User: What is the starting design, and how does it sit?

Reply: It is a nanobody against the ribosomal silencing factor RsfS.

Target: MDYLKKESERRQEEKAQINQIVKRIYAVLDDKQAEDIKVIDISEISVLADYFVIAHGRNVSHIDALVDHVEQKLAEDGVFAKHIEKSTDRGWVLMDYSSVIVHIFSEQDRKFYELERIWADGKRIEDVSAL

Starting binder: QVQLQESGGGLVQPGGSLRLSCAASGSILRVIAMGWYRQTPGNQRELVATISPGGRTKYADSLKGRFTISRENAENTVYLQMNSLKPEDTAIYYCKYEVLDSRFRRREYWGQGTQVTVSS

Computed backbone of the complex, before any changes:
């Protein structure tokens, strides 16, 4: 077996796993009516993560529900966040899934921080199903 | 580590103006917000103003446009222009920086505070 071919297959399998995590997060957020879900491939501008998933909820209760459902559904696949952090006003929750970083905002905080503008050099994924 | 240096506080008469500044130094990570808070004895720190790197601002409702926050991104410096000062503006003013660290976690850094006193 050619070493280069075997290494290429391993990298494809790793990327496929990461892509499935992104798809699962997107599906949960979409099913629970998160607003304006954006997926950004940052792998060419960061070695520390591959994707940002950004969305907002209508209010604090909705944001909390989105977080809980993402956690619950990923746990069913044996995937656990390394860290979950909530802002003091509860209008920004970060979920660190290693290669995938999830940001769930209130609409007000999303407009204020404009996090996707900061990473505008990343590649916007327009069709998550094609991952 | 981020270190914050506040300046511009002091004693001023009612109706006067002051300009506070806060410069960040050290290992500057990705800054996602800069702001000013104030605190009177026996009370919690309250928001005065915040500004994002994109220039979006938030102000406490009670300030009625008397205060203006601004920033200099190239220098990691944030300013607070305070006009038409009133005795009730007397407080310790703290700057705050919010940054994302290398694991994209939010970190908050606070300055040491600068006293603003408005009295005759």
């Amino acid at each position: 077996m050619d070493y280069l071919k075997k290494e290429s297959e391993r990298r494809q399998e790793e990327k496929a796993q990461i892509n499935q995590i992104v798809k699962r997060i997107y599906a949960v957020l979409d099913d629970k009516q998160a607003e304006d879900i954006k997926v950004i491939d940052i792998s060419e501008i960061s070695v520390l993560a591959d994707y940002f998933v950004i969305a907002h909820g209508r209010n604090v209760s909705h944001i909390d529900a989105l977080v809980d459902h993402v956690e619950q559904k990923l746990a069913e696949d044996g995937v656990f966040a390394k860290h979950i952090e909530k802002s003091t006003d509860r209008g920004w929750v970060l979920m660190d899934y290693s290669s995938v970083i999830v940001h769930i905002f209130s609409e007000q905080d999303r407009k204020f921080y404009e996090l996707e503008r900061i990473w505008a050099d990343g590649k916007r994924i327009e069709d998550v199903s094609a991952l | 580590q981020v270190q914050l240096q506040e300046s511009g506080g002091g004693l001023v008469q009612p109706g006067g103006s002051l300009r506070l500044s806060c410069a960040a130094s050290g290992s500057i990570l990705r800054v996602i917000a800069m702001g000013w808070y104030r605190q009177t004895p026996g009370n919690q720190r309250e928001l005065v103003a915040t500004i994002s790197p994109g220039g979006r601002t938030k102000y406490a409702d009670s300030l009625k446009g008397r205060f203006t926050i601004s920033r200099e991104n190239a220098e990691n410096t944030v300013y607070l222009q305070m006009n038409s000062l009133k005795p009730e503006d007397t407080a310790i003013y703290y700057c705050k920086y919010e940054v994302l660290d290398s694991r994209f976690r939010r970190r908050e850094y606070w300055g040491q505070g600068t006293q603003v006193t408005v009295s005759s």

Structures and outcomes here are all computed, with nothing measured. Numbering is sequential along each chain, not by antibody convention. The binder's CDR1 and CDR2 gather around target Phe112 and nearby residues, while CDR3 lies across the strands bearing Trp92 and Asp96.

User: The first trial changes isoleucine 32 to phenylalanine and glutamate 98 to isoleucine. Ile32 touches target Trp92 and Tyr113; Glu98 hydrogen-bonds to Tyr113. Does the variant bind more tightly?

Reply: No, predicted binding is far weaker. Phe32 additionally reaches target Leu115 and Ile118, but Ile98 cannot make the hydrogen bond, which may matter more. The start remains the parent sequence.

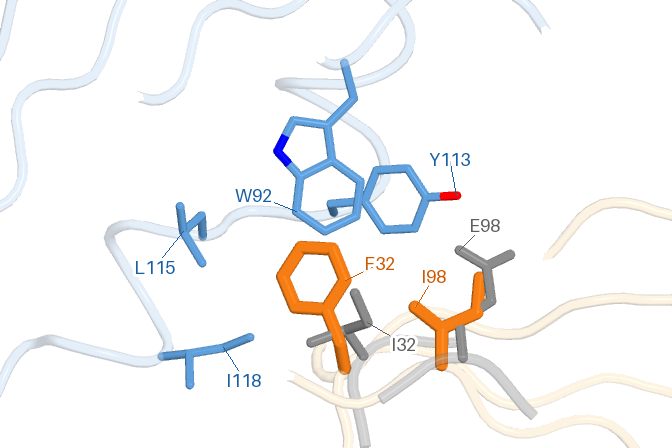
Isoleucine 32 to phenylalanine and glutamate 98 to isoleucine near Trp92 and Tyr113, with old side chains gray, new ones orange and target residues blue. The close-ups each come from a single predicted structure, whose polar contacts are dashed; the text follows the consensus of the predictions, so the two can differ.

User: Next come arginine 30 and arginine 103, both to tyrosine. Arg30 touches target Ile118; Arg103 bonds to Asp96 and the Leu48 and Ser98 backbones. Is affinity lower?

Reply: No, predicted affinity is about the same, so the parent sequence stays. Tyr30 meets target Trp119 and Tyr103 meets Leu48, perhaps offsetting the lost bonds.

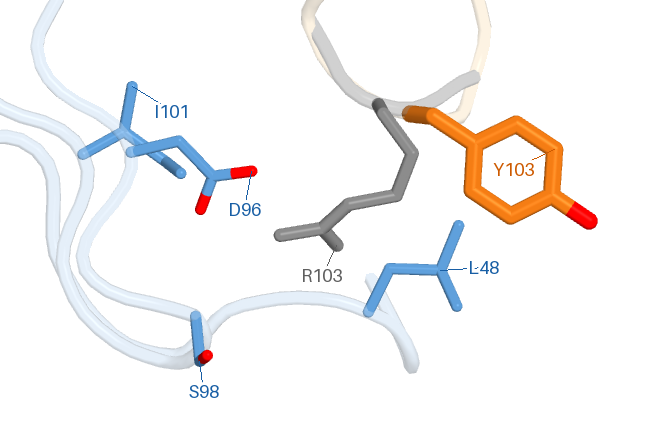
Arginine 103 to tyrosine near target Leu48, Asp96 and Ser98.

User: Ala33 touches target Phe112, Phe104 sits among Leu48, Phe52, Ile101 and Trp119, and Arg105 pairs with Asp96. Explain what alanine 33 to tyrosine, phenylalanine 104 to leucine and arginine 105 to leucine do.

Reply: They severely impair predicted binding and are discarded. No reliable pose emerges, so crowding by the bulky Tyr33 is only a guess.

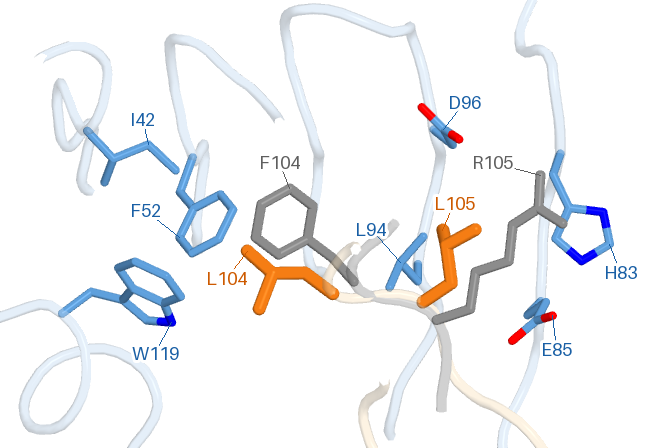
Phenylalanine 104 and arginine 105, each to leucine, near target Phe52, Asp96 and Trp119.

User: Gly54 grazes target Glu114 and Arg117, and Arg105 touches His83 as well as Asp96. Do glycine 54 to valine and arginine 105 to tyrosine tighten binding?

Reply: Yes, predicted binding is tighter, making this the parent sequence. Val54 rests against target Glu114 and Arg117, while Tyr105 adds Leu94 and hydrogen-bonds to Asp96. Either could help by covering more surface.

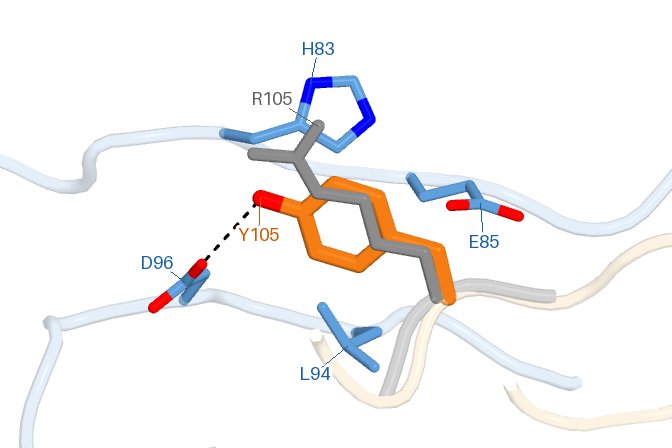
Arginine 105 to tyrosine near target His83, Leu94 and Asp96.

User: Leu100 and Arg106 both touch target Trp92, and Arg106 forms a salt bridge with Glu85. Do leucine 100 to phenylalanine and arginine 106 to valine cost affinity?

Reply: Yes, predicted affinity falls, and the pair is dropped. Phe100 adds target His103, Leu115 and Trp119, but Val106 loses the salt bridge, possibly outweighing that gain here.

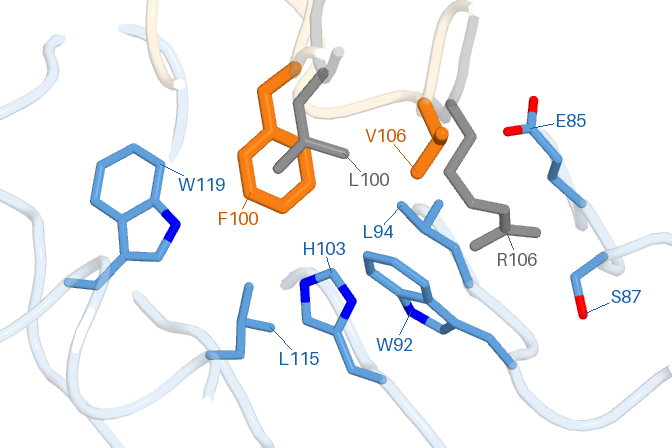
Leucine 100 to phenylalanine and arginine 106 to valine near target Glu85, Trp92 and Trp119.

User: Arg56 bonds to target Glu114 and the Lys111 backbone. What does leucine 100 to phenylalanine do alongside arginine 56 to asparagine?

Reply: The pair enhances predicted binding and joins the parent sequence. Asn56 hydrogen-bonds to target Glu114 and the backbones of both Lys111 and Phe112, while Phe100 spans Trp92, Leu115 and Trp119. A compact amide plausibly suits the exposed backbone, and a ring the hydrophobic patch.

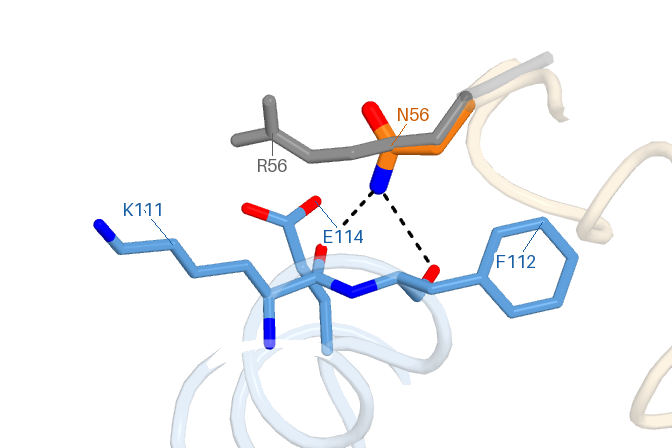
Arginine 56 to asparagine near target Lys111, Phe112 and Glu114.

User: Ser102 skims target Leu48, and Phe104 occupies its hydrophobic pocket. Is binding tighter with serine 102 to leucine and phenylalanine 104 to histidine?

Reply: No, predicted binding is essentially unchanged, and neither is kept. Leu102 stays peripheral. His104 retains target Phe52, Ile101 and Trp119 and hydrogen-bonds to Ser46, suggesting the pocket accepts a polar ring.

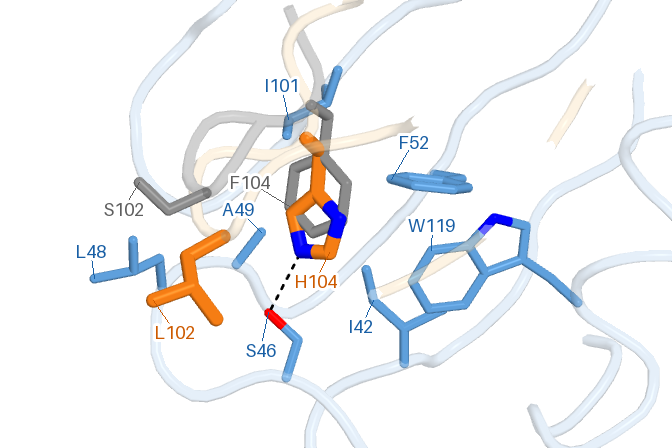
Serine 102 to leucine and phenylalanine 104 to histidine near target Ser46, Leu48 and Phe52.

User: Phe100 lies against target Trp92, Leu115 and Trp119, while Arg103 and Tyr105 bond to Asp96. Is affinity lost with phenylalanine 100 to leucine, arginine 103 to asparagine and tyrosine 105 to phenylalanine?

Reply: Yes, the variant is predicted to retain less and is set aside. Leu100 and Asn103 hardly reach the target, and Phe105 keeps only His83. The lost packing and Asp96 bonds could both contribute.

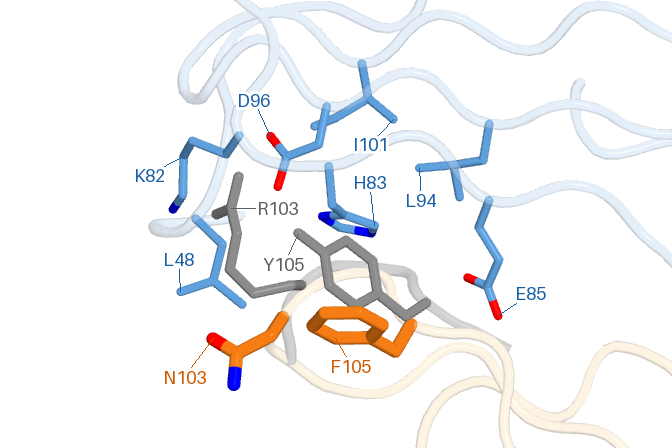
Arginine 103 to asparagine and tyrosine 105 to phenylalanine near target His83 and Asp96.

User: Asn56 bonds to the target backbone, and Ser102 lies at the edge. Explain the effect of asparagine 56 to lysine and serine 102 to glycine.

Reply: They impair predicted binding, so the parent sequence stands. Lys56 pairs with target Glu114 but loses both backbone bonds, a seemingly poor trade. Gly102 stays peripheral, though it may loosen the loop.

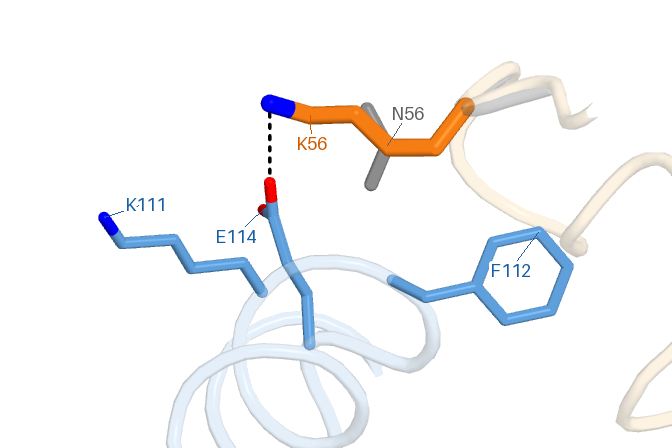
Asparagine 56 to lysine near target Lys111, Phe112 and Glu114.

User: With Asn56 bonded to target Lys111, Phe112 and Glu114, and Phe104 in its pocket, do asparagine 56 to valine and phenylalanine 104 to methionine strengthen binding?

Reply: No, predicted binding is much weaker, and both are dropped. Met104 keeps most pocket contacts, whereas Val56 only leans on target Phe112. Its missing hydrogen bonds are the likelier cause.

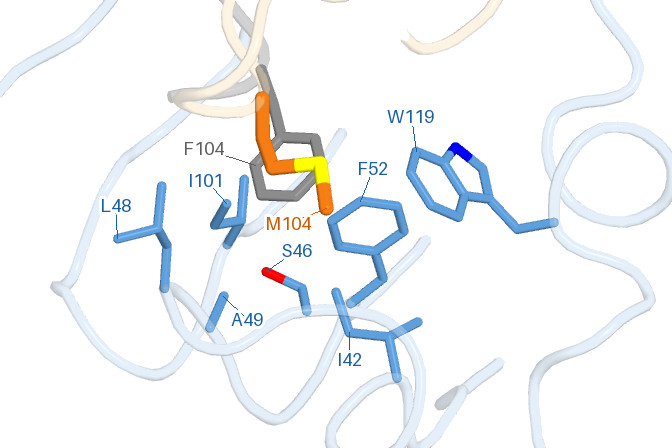
Phenylalanine 104 to methionine near target Phe52, Ile101 and Trp119.

User: Ser102 brushes target Leu48, and Arg106 holds Glu85 and Trp92. Do serine 102 to threonine and arginine 106 to proline lower affinity?

Reply: No, predicted affinity holds about level, and the parent sequence stays. Thr102 remains marginal, and Pro106 keeps only target Trp92. Binder Arg30 gains a salt bridge to target Asp121, which may compensate, so the Glu85 bonds appear dispensable.

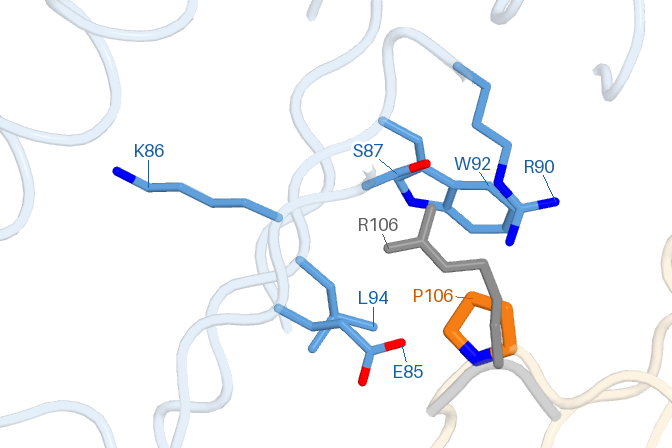
Arginine 106 to proline near target Glu85 and Trp92.

User: Asn56 bonds to the target backbone, Glu98 to Tyr113, and Phe100 touches Trp92. What do asparagine 56 to lysine, glutamate 98 to leucine and phenylalanine 100 to tyrosine do?

Reply: They greatly impair predicted binding and are discarded. Lys56 bonds to target Glu114 and the Lys111 backbone, Leu98 merely touches Tyr113, and Tyr100 exchanges Trp92 for His103. Both trials removing binder Glu98 fare very poorly, implicating its hydrogen bond without isolating it.

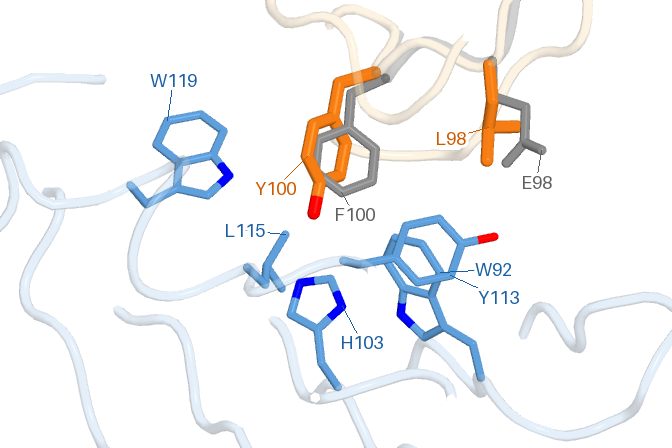
Glutamate 98 to leucine and phenylalanine 100 to tyrosine near target Trp92, His103 and Tyr113.

User: Thr50 and Asn56 both touch target Phe112. Is binding tighter with threonine 50 to arginine and asparagine 56 to aspartate?

Reply: No, predicted binding is weaker, and neither is kept. Arg50 gains a hydrogen bond to target Tyr113, but Asp56 loses the amide's bonds and probably repels nearby Glu114.

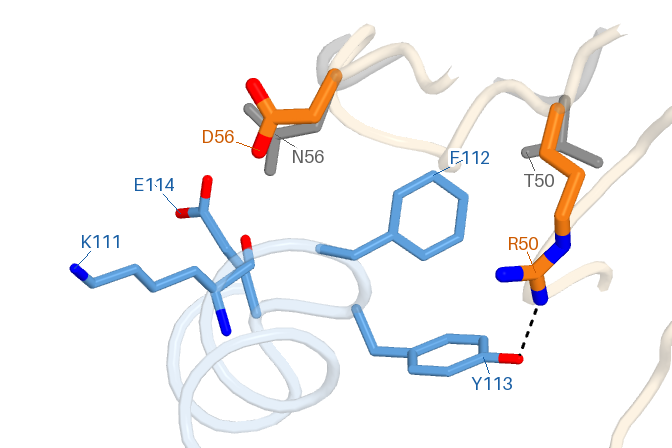
Threonine 50 to arginine and asparagine 56 to aspartate near target Phe112, Tyr113 and Glu114.

User: Val54 rests on target Glu114 and Arg117, and Arg106 pairs with Glu85. Do valine 54 to arginine and arginine 106 to valine reduce affinity?

Reply: Yes, predicted affinity drops, leaving the parent sequence in place. Arg54 pairs with target Glu114 but approaches the like-charged Arg117, and Val106 again loses the salt bridge. Either might be responsible.

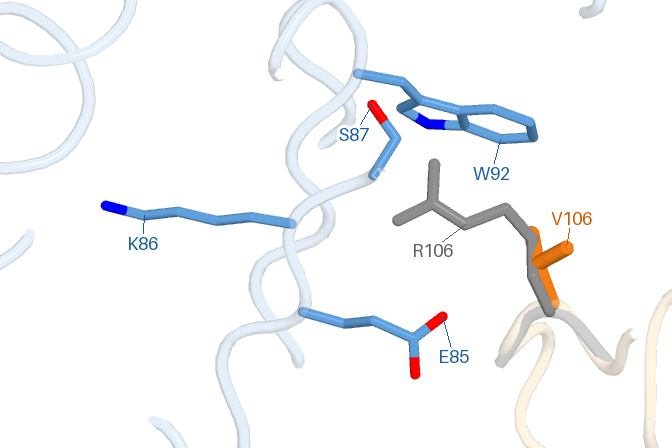
Arginine 106 to valine near target Glu85 and Trp92.

User: Val54 covers target Glu114 and Arg117, and Tyr105 covers His83, Leu94 and Asp96. Explain what valine 54 to glycine and tyrosine 105 to arginine do.

Reply: These reversions impair predicted binding and are dropped. Gly54 makes almost no contact, and Arg105 pairs with target Asp96 but leaves Leu94. Reduced packing is a plausible cause, though the two positions remain unseparated.

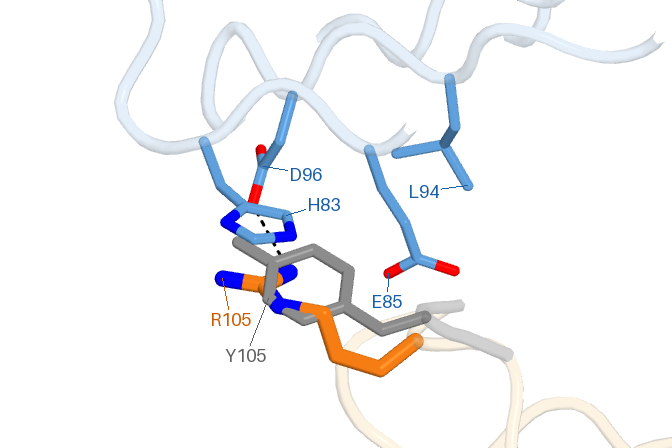
Tyrosine 105 to arginine near target His83, Leu94 and Asp96.

User: Arg103 pairs with target Asp96, and Phe104 touches Leu48, Phe52, Ile101 and Trp119. Do arginine 103 to asparagine and phenylalanine 104 to leucine tighten binding?

Reply: No, predicted binding is much the same, so the parent sequence stays. Asn103 loses the arginine's bonds, while Leu104 keeps those pocket contacts except target Phe52. Both seem tolerated, perhaps helped by binder Arg30 reaching target Asp121.

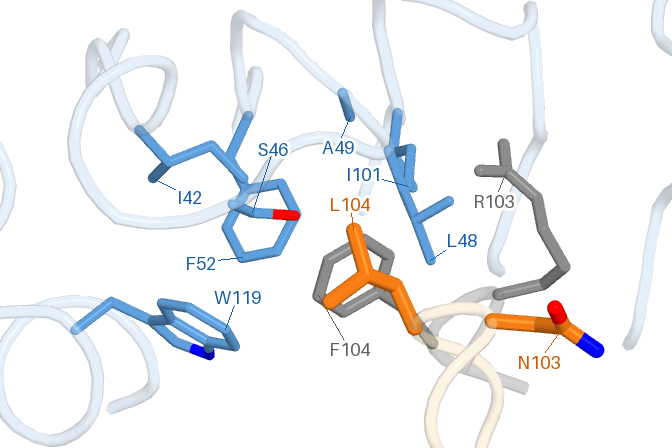
Arginine 103 to asparagine and phenylalanine 104 to leucine near target Leu48, Phe52 and Trp119.

User: Ile32 touches target Trp92, Tyr105 bonds to Asp96, and Arg106 to Glu85. Is affinity lower with isoleucine 32 to leucine, tyrosine 105 to arginine and arginine 106 to valine?

Reply: No, predicted affinity rises, and this becomes the parent sequence. Leu32 keeps target Trp92, Arg105 touches only His83, and Val106 meets Arg90 and Trp92. Binder Glu98 gains a salt bridge to target Arg90, and binder Leu29 and Pro53 reach target Leu48 and Ile118. The substitutions at 105 and 106 appear earlier in weaker variants, so the gain probably depends on this combination.

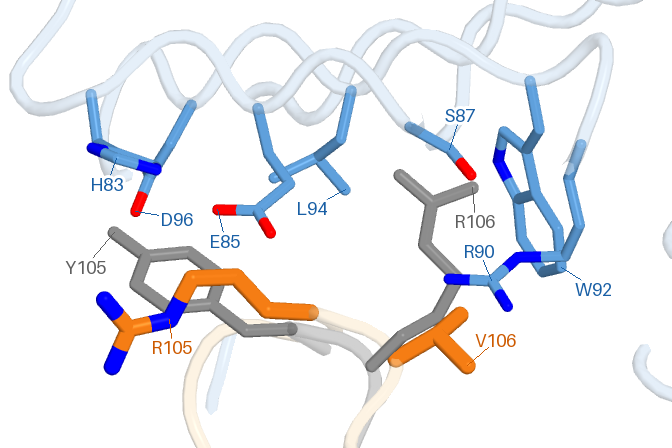
Tyrosine 105 to arginine and arginine 106 to valine near target His83, Arg90 and Trp92.

User: Leu32 touches target Trp92, and Phe104 fills the pocket by Phe52. What do leucine 32 to asparagine and phenylalanine 104 to isoleucine do?

Reply: They sharply impair predicted binding and are discarded. The pose shifts: Asn32 leaves target Trp92, and Ile104 exits the pocket, bonding to His83 through its backbone. Polarity at 32 or branching near the backbone at 104 may be unsuitable.

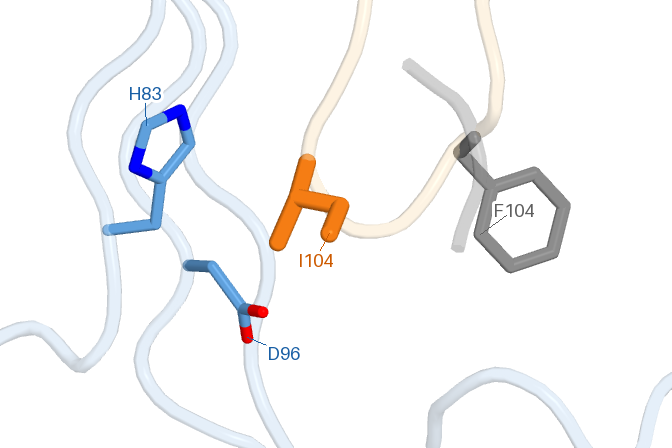
Phenylalanine 104 to isoleucine near target His83 and Asp96, with the parent binder overlaid on the variant's pose.

User: Which design is best overall?

Reply: The one carrying Leu32, Val54, Asn56, Phe100 and Val106, with 105 back at arginine. It is predicted to bind far better than the start, with a confidently modelled interface.

Final binder: QVQLQESGGGLVQPGGSLRLSCAASGSILRVLAMGWYRQTPGNQRELVATISPVGNTKYADSLKGRFTISRENAENTVYLQMNSLKPEDTAIYYCKYEVFDSRFRVREYWGQGTQVTVSS

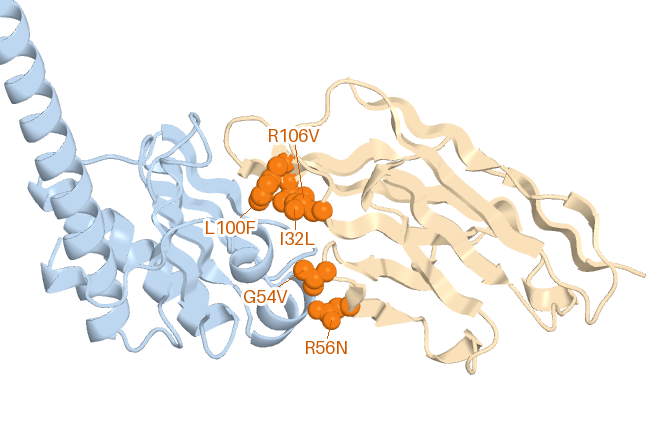
The final complex, with the target pale blue, the binder pale orange and side chains differing from the start as orange spheres.

User: What does this target want from a binder?

Reply: The predictions favor hydrophobic packing surrounded by well-placed polar bonds, though every trial combines substitutions, so individual roles are inferred. Binder Leu32, Phe100 and Val106 cover target Trp92, with Phe100 extending to Leu115 and Trp119. Phe104 fills the neighboring pocket, which also appears to accept histidine or leucine. Val54 covers target Glu114 and Arg117.

The favored polar residues are Asn56, bonding to the target's Lys111 and Phe112 backbones, and Glu98, holding target Tyr113 and Arg90. Binder positions 102 and 103 look permissive, while 105 and 106 depend on context. The predictions argue against hydrophobic residues at 98, replacing Asn56 and, more tentatively, a polar residue at 32, bulk at 33, arginine at 54 or isoleucine at 104.